The starting design is a 93-residue helical minibinder that lies against its target, a tetrapod calponin-homology (CH) domain-containing protein, mainly through its second and third helices. All structures and binding effects described here are computed, and none is measured.

Target sequence: MRTSRAPSDEKTAQLRKDIESHLNVTLQDSLCESLANGVILCQLLNHLRPRSIPFIHVPSPAVPKLNPVKCRKNVDSFLEACQRLGVPEEDLCSPHDILDCDGLGRLHNTVQSLLLRRTMSPKP

Starting design: MSEEEITDETILEAVRLLEEAERRAREAGREPKNSPAVYRVYNFGRLAMAERYGEDLSEEDRRELLEDLRAFRSAKELIDFARELIEEKYLNL

This is the structural model for those sequences.
């Protein structure tokens, strides 16, 4: 059985599954709302390779919702870290794909490439 | 531990506690759960390093981190927060 009329739906379903299983979390019904601020993606990167992104802008009681500048900084950090881990340019989505939620299929390709290239250090 | 004001040393101690717990969990073959709250403490560490050693930190980030840090009313509260995170995220691994 295949879904031929919505291949991006399959990609976004797999993207959610990959993130939830690696981070042991349950994302909101809107994958976009869960990912657009970049926090979860940066956490995924640091889960796969500890301390790869040393500064993740996160919500706090003082700043319960990140402004767009902070969201962009997180997303840029994620994509730059993906490059450092060997994700080729052809697999990298743009910051726009994440921030504007109109390229989650391309983000799935980025995350798939990242997961394939994951190398755990023998010693952390 | 002091219930006095939070200092750079307090922040760096909280960071050290979390880093040690994560390292021990990974050495034991466990995967610690990442949590946004852990990054609040790590980000305070960046603030402390910027204040002490001049590491790069934008003025806007500095201002926001100082605002977030005010949520903790004493050195003890920050250290207890770190210990609660360790208990929730790492000790059962």
């Amino acid at each position: 059985m295949r879904t031929s009329r919505a291949p991006s739906d399959e990609k976004t379903a797999q993207l959610r599954k990959d993130i939830e299983s690696h981070l042991n979390v349950t994302l909101q019904d809107s994958l976009c709302e869960s990912l657009a601020n970049g926090v979860i993606l940066c956490q995924l990167l640091n889960h796969l390779r500890p301390r790869s992104i040393p500064f993740i802008h996160v919500p706090s009681p003082a700043v319960p919702k990140l402004n767009p500048v902070k969201c962009r900084k997180n997303v840029d950090s994620f994509l730059e870290a993906c490059q450092r881990l060997g994700v080729p340019e052809e697999d990298l989505c743009s910051p726009h794909d994440i921030l504007d939620c109109d390229g989650l299929g391309r983000l799935h390709n980025t995350v798939q490439s990242l997961l394939l290239r994951r190398t755990m250090s023998p010693k952390p | 531990m002091s219930e006095e004001e939070i200092t750079d040393e307090t922040i760096l101690e909280a960071v050290r506690l979390l880093e040690e717990a994560e390292r021990r969990a990974r050495e034991a073959g466990r995967e610690p759960k990442n949590s946004p709250a852990v990054y609040r403490v790590y980000n305070f560490g960046r603030l402390a390093m910027a204040e002490r050693y001049g590491e790069d930190l934008s003025e806007e980030d500095r201002r926001e981190l100082l605002e977030d840090l005010r949520a903790f009313r004493s050195a003890k509260e920050l250290i207890d927060f770190a210990r609660e995170l360790i208990e929730e995220k790492y000790l059962n691994l």

Much of the site is a target loop running from P54 to V63. From the binder's second helix, P36, Y39, R40, N43 and R46 meet this loop and the nearby target helix bearing V39 and Q43, with N43 hydrogen-bonding to the backbone of target I56. From the third helix, L65 rests on target F55 and D68 on target S60, while E60, D61 and E64 form salt bridges with target K70, and D61 also with K73. Each candidate is compared with its parent, the best design up to that point. Changes always refer to binder residues.

The binder bearing N34H and P36N is predicted to engage the target more tightly than the starting design. In a binder loop, N34 only grazes target L23 and Q43, whereas histidine lies against both and hydrogen-bonds to target H47. N36 gives up proline's contact with target V39 but keeps V58, and its amide bonds to Q43. Either new hydrogen bond could help, and both changes are carried forward.

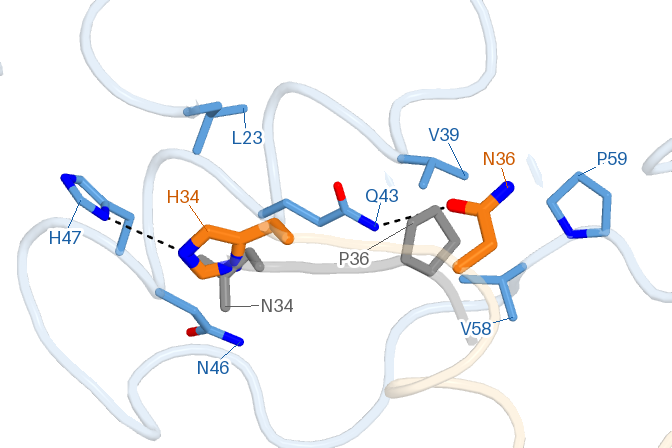
N34H and P36N near target L23, Q43, H47 and V58, with old side chains gray, new ones orange and target residues blue. The close-ups each come from a single predicted structure, whose polar contacts are dashed; the description keeps to bonds found in a majority of the models.

Predicted binding after H34Q, R40Q and D56E is on par with the parent's, so the parent stays. Q34 still rests on target L23 and Q43 but loses H47, Q40 only brushes the target loop, and position 56 stays off the interface. New hydrogen bonds from binder D68 to target S60 and the A62 backbone may offset the losses.

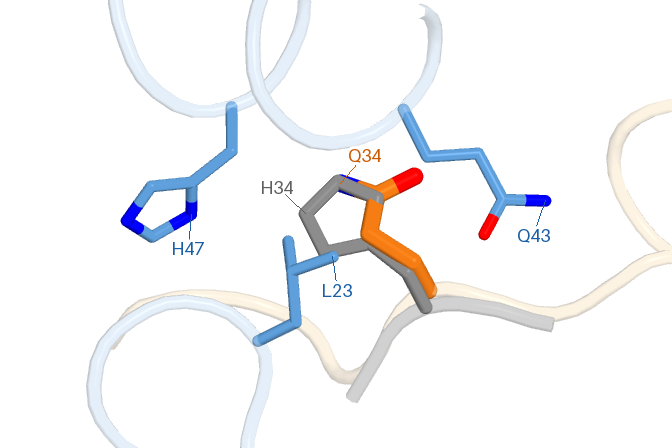
H34Q beside target L23, Q43 and H47.

Computed binding strength for the H34S, R40H and N43V variant seems far lower than for the parent. No reliable bound arrangement emerges, so only the old contacts offer clues. Serine is probably too short to span target L23 and H47, and valine cannot reproduce the side-chain hydrogen bond from binder N43 to the target I56 backbone.

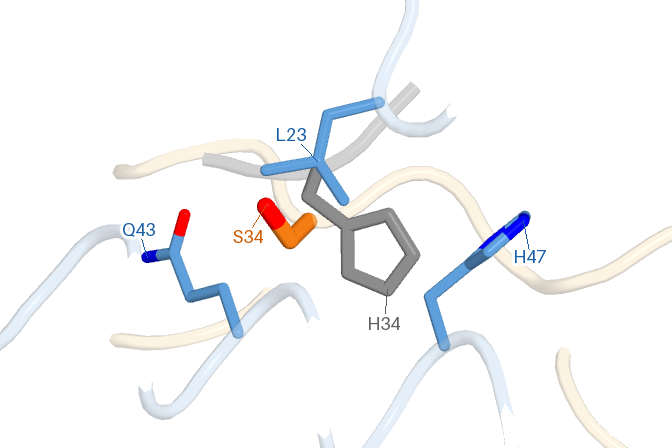
H34S near target L23, Q43 and H47, with the variant laid onto the parent's pose.

Under I6V, R40L and E64D, predicted affinity goes up, and this candidate becomes the parent. Position 6 is away from the target. On the second helix, L40 trades arginine's contact with target P61 for V58, a natural partner for a nonpolar side chain, and keeps S60. The shorter D64 preserves the salt bridge to target K70, while binder E60 and D61 gain bridges to K73. The individual contributions cannot be separated.

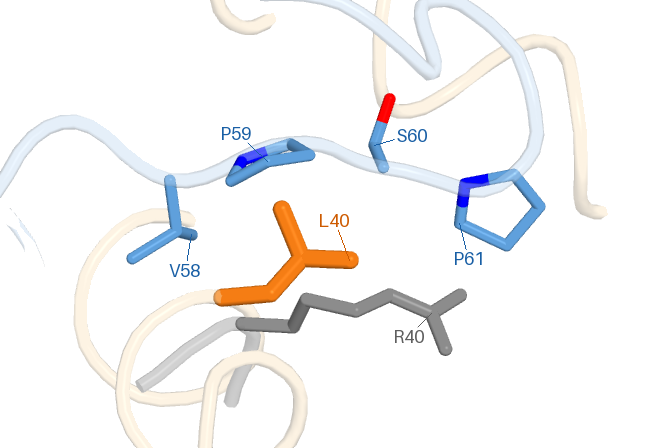
R40L beside target V58, P59, S60 and P61.

The binder bearing Y39E and L40E is expected to engage the target far less tightly than the parent, and it cannot be placed with confidence. Y39 had covered target Q43, I56 and V58 and bonded to N46, with L40 also against V58. Adjacent carboxylates may be costly on this uncharged patch, though neither change is tested alone.

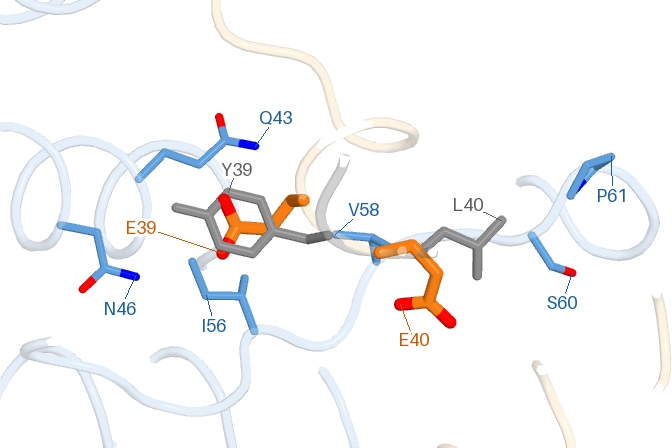
Y39E and L40E near target Q43, N46, I56, V58 and S60.

Modelled binding after H34I and L65M is much worse than the parent's. Histidine had lain against target Q43, N46 and H47, but the branched, nonpolar isoleucine merely skims Q43, and binder Y39 loses target V58. M65 still meets target F55, so the contacts point toward position 34 without proving it responsible.

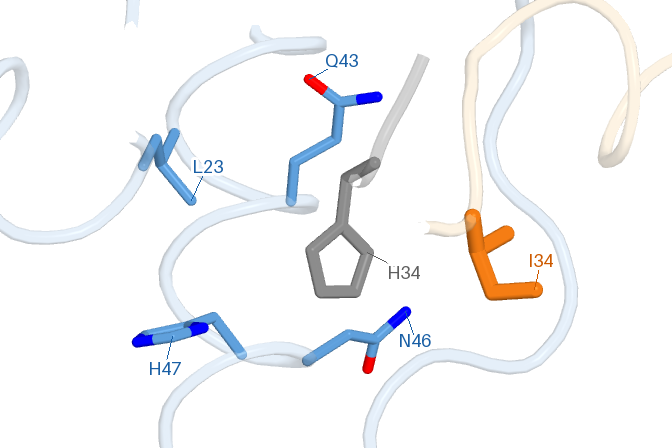
H34I beside target L23, Q43, N46 and H47.

Predicted binding strength for the K33R, L57F and A71L variant seems level with the parent's, and the changes are set aside. R33 hardly reaches target N24. F57 settles against target F55 as binder D61 loses that contact, and L71 keeps target P61 but not A62. The larger side chains appear to exchange contacts with no net benefit.

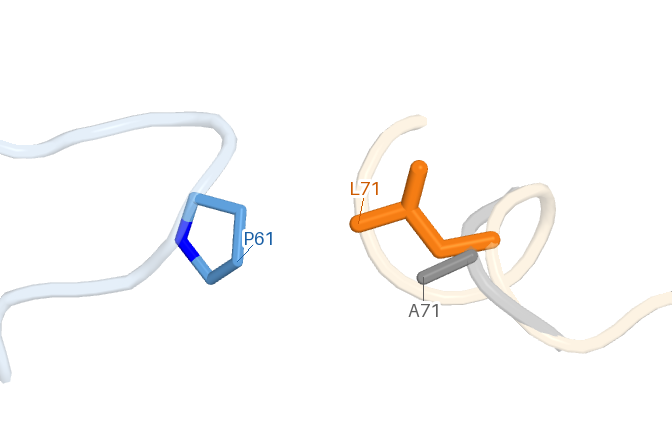
A71L beside target P61, with the parent laid onto the new pose.

Under Y39D, R46V and S58P, computed affinity goes up, and all three are carried forward. D39 surrenders tyrosine's broad contact and its bond to target N46, but hydrogen-bonds to target Q43. Neither losing the ring nor placing an acid here is therefore prohibitive in itself. V46 offers target F55 a compact nonpolar partner, and P58, which may stiffen its loop, grazes target K73. Elsewhere, binder E19 gains a salt bridge to target R51, and H34 regains L23 and its bond to H47, so the benefit may be partly indirect.

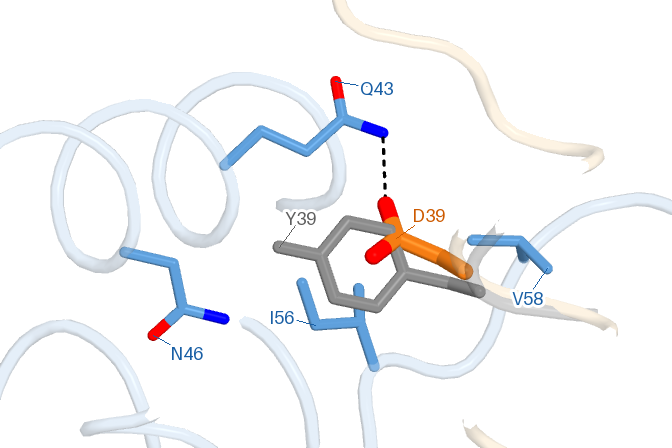
Y39D beside target Q43, N46, I56 and V58.

The binder bearing N36V, L40E and L65T is predicted to engage the target less tightly than the parent. V36 keeps target V58 but cannot hydrogen-bond to Q43. E40 makes only glancing contact with the target loop, and the smaller, more polar T65 nearly loses target F55. Each change weakens a contact, so any could contribute.

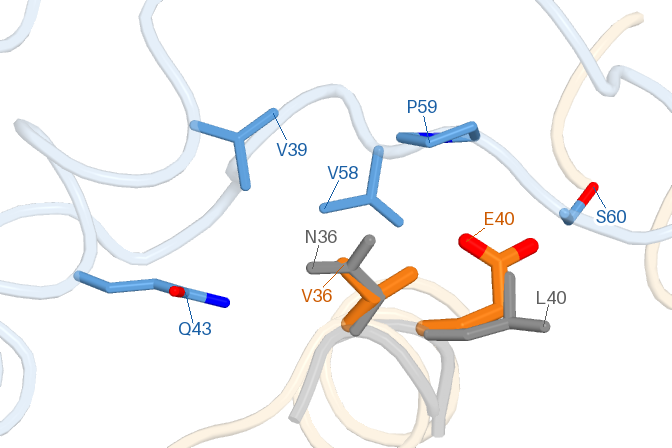
N36V and L40E near target Q43, V58 and S60.

Computed binding after E19M, N36L and D61L is far worse than the parent's. M19 loses the salt bridge to target R51, and L61 exchanges the bridge to target K70 for contact with F55. L36 shifts to target V39 and P59, abandoning the bond to Q43, while binder H34 parts from target H47. The added nonpolar contacts apparently cannot repay the polar ones lost.

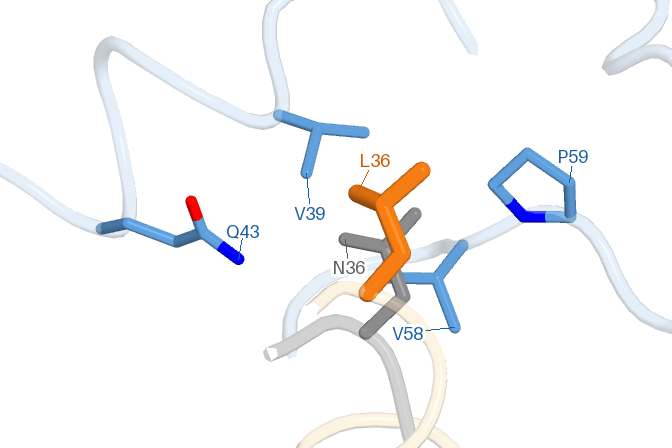
N36L beside target V39, Q43, V58 and P59.

Modelled binding strength for the K33R and R83E variant seems level with that of the parent, which is retained. Arginine brushes target N24 just as lysine does, and position 83, on the fourth helix, stays clear of the target. Binder E31 gains contact with target H47 as H34 loses its hydrogen bond there, suggesting that this bond alone is not decisive.

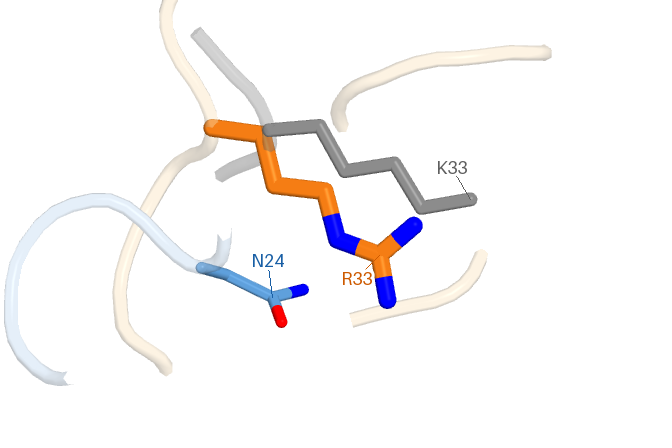
K33R beside target N24.

Under L40G, E60R and D68G, predicted affinity goes down sharply, and no dependable complex is found. The glycines remove the L40 contact with target S60 and the D68 hydrogen bonds to target S60 and the A62 backbone, and may also loosen their helices. R60 would bring a positive charge near target K70.

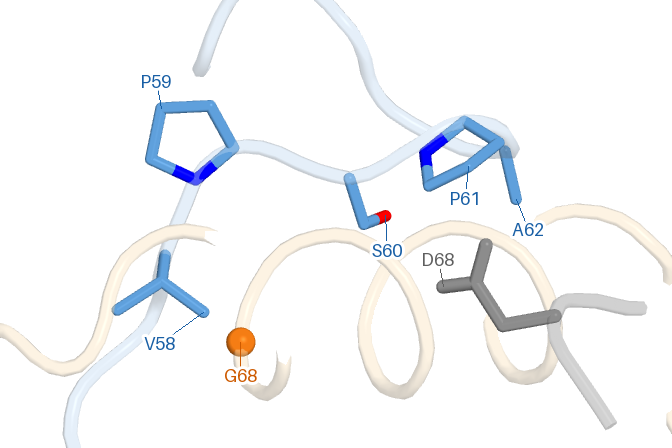
D68G near target S60, P61 and A62, with the variant laid onto the parent's pose.

The binder bearing R26E, S35Y and V46M is expected to engage the target less tightly than the parent. E26 loses arginine's faint contacts around target H47 and P50, Y35 is as marginal at target Q43 as serine, and M46 still meets target F55. These small differences explain little, although binder H34 also loses contact with target H47 altogether.

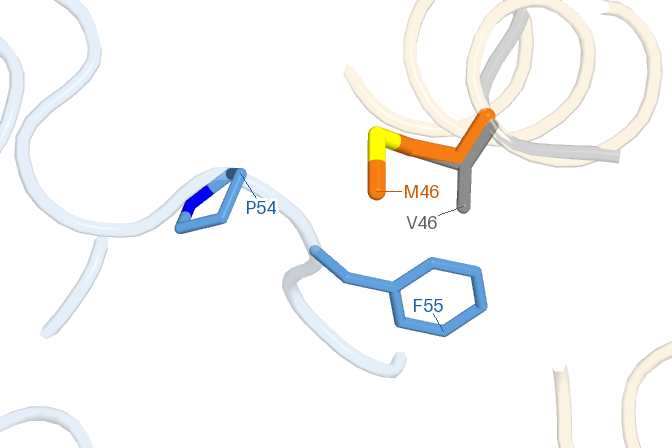
V46M beside target P54 and F55.

Predicted binding after N43Y, E60H and D68L is far worse than the parent's, with no credible placement on the target. Tyrosine is probably too bulky where N43 fits against target F55 and the I56 backbone, and leucine cannot make the hydrogen bonds of D68. Binder E60 has only slight contact to lose, making it a weaker suspect.

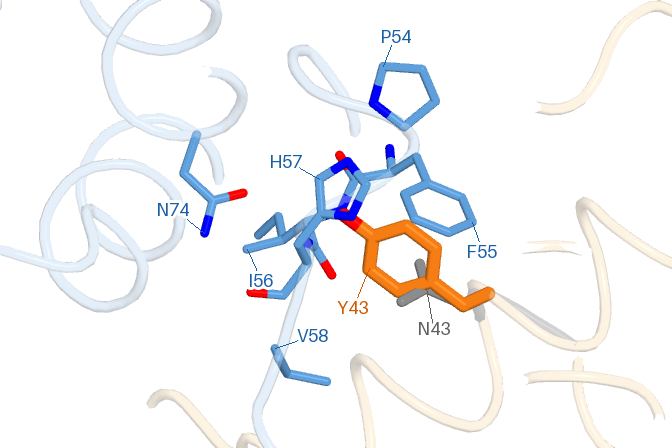
N43Y near target F55, I56 and H57, with the variant laid onto the parent's pose.

Computed binding strength for the L40K, D64T and D68E variant seems lower than for the parent. K40 moves from target S60 to V58, and uncharged T64 loses both target V63 and the K70 salt bridge. E68 still bonds to target S60 but loses A62, suggesting that the acid's length matters as well as its charge.

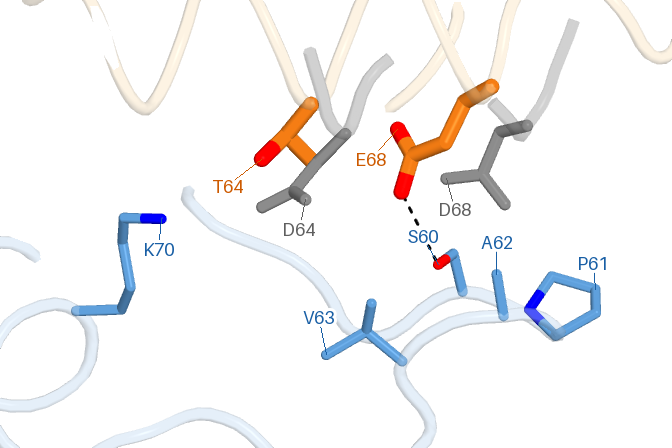
D68E and D64T near target S60, A62, V63 and K70.

Under H34R, Y42F and D68I, modelled affinity goes down steeply. R34 bonds to target Q43 but leaves L23 and H47, while F42 keeps tyrosine's contact with target R51. I68 cannot hydrogen-bond through its side chain and scarcely reaches target S60. Binder L40, D64 and E67 also lose their contacts with target S60, V63 and A62, respectively, as though that stretch had lost an anchor.

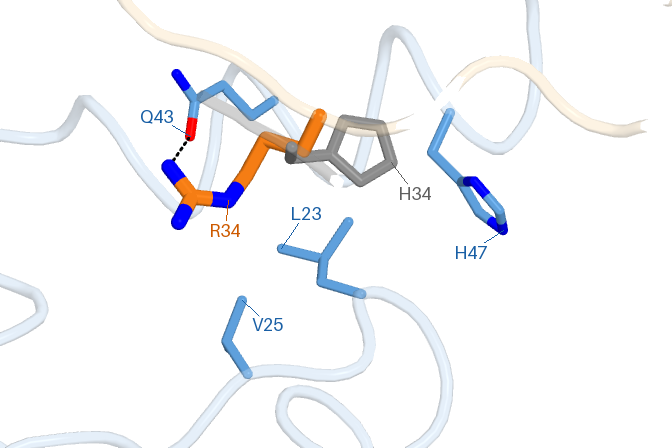
H34R beside target L23, Q43 and H47.

The best design overall carries I6V, N34H, P36N, Y39D, R40L, R46V, S58P and E64D. Its interface is modelled with confidence, and its predicted binding is far better than the starting design's.

Final design: MSEEEVTDETILEAVRLLEEAERRAREAGREPKHSNAVDLVYNFGVLAMAERYGEDLPEEDRRDLLEDLRAFRSAKELIDFARELIEEKYLNL

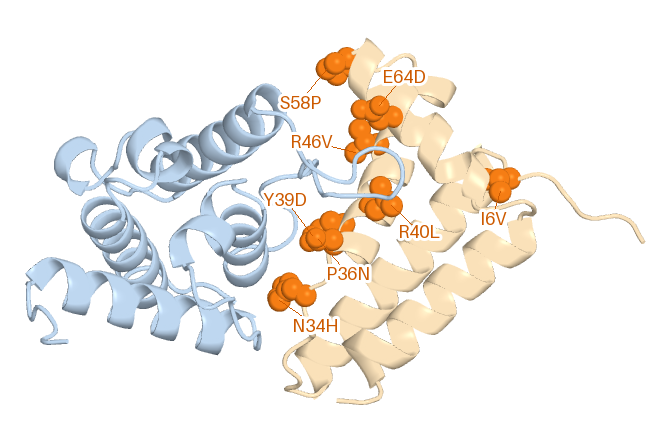
The final complex, with the target pale blue, the binder pale orange and side chains that differ from the start as orange spheres.

The predictions favor compact polar side chains at the target's hydrogen-bonding sites: binder N36 and D39 at target Q43, binder N43 at the I56 backbone, and binder D68 at S60 and the A62 backbone. They favor histidine at binder position 34, against target L23 and H47, though glutamine is tolerated in one combination. Moderate nonpolar side chains suit binder positions 46 and 65, against target F55, and position 40, along the same loop. Acids suit binder positions 61 and 64, facing target K70, and position 19, facing R51. Because changes always come in groups, these preferences remain inferences. They argue against replacing N43 or D68, putting nonpolar residues in place of N36 or the salt-bridging acids, and placing glycine or glutamate at position 40.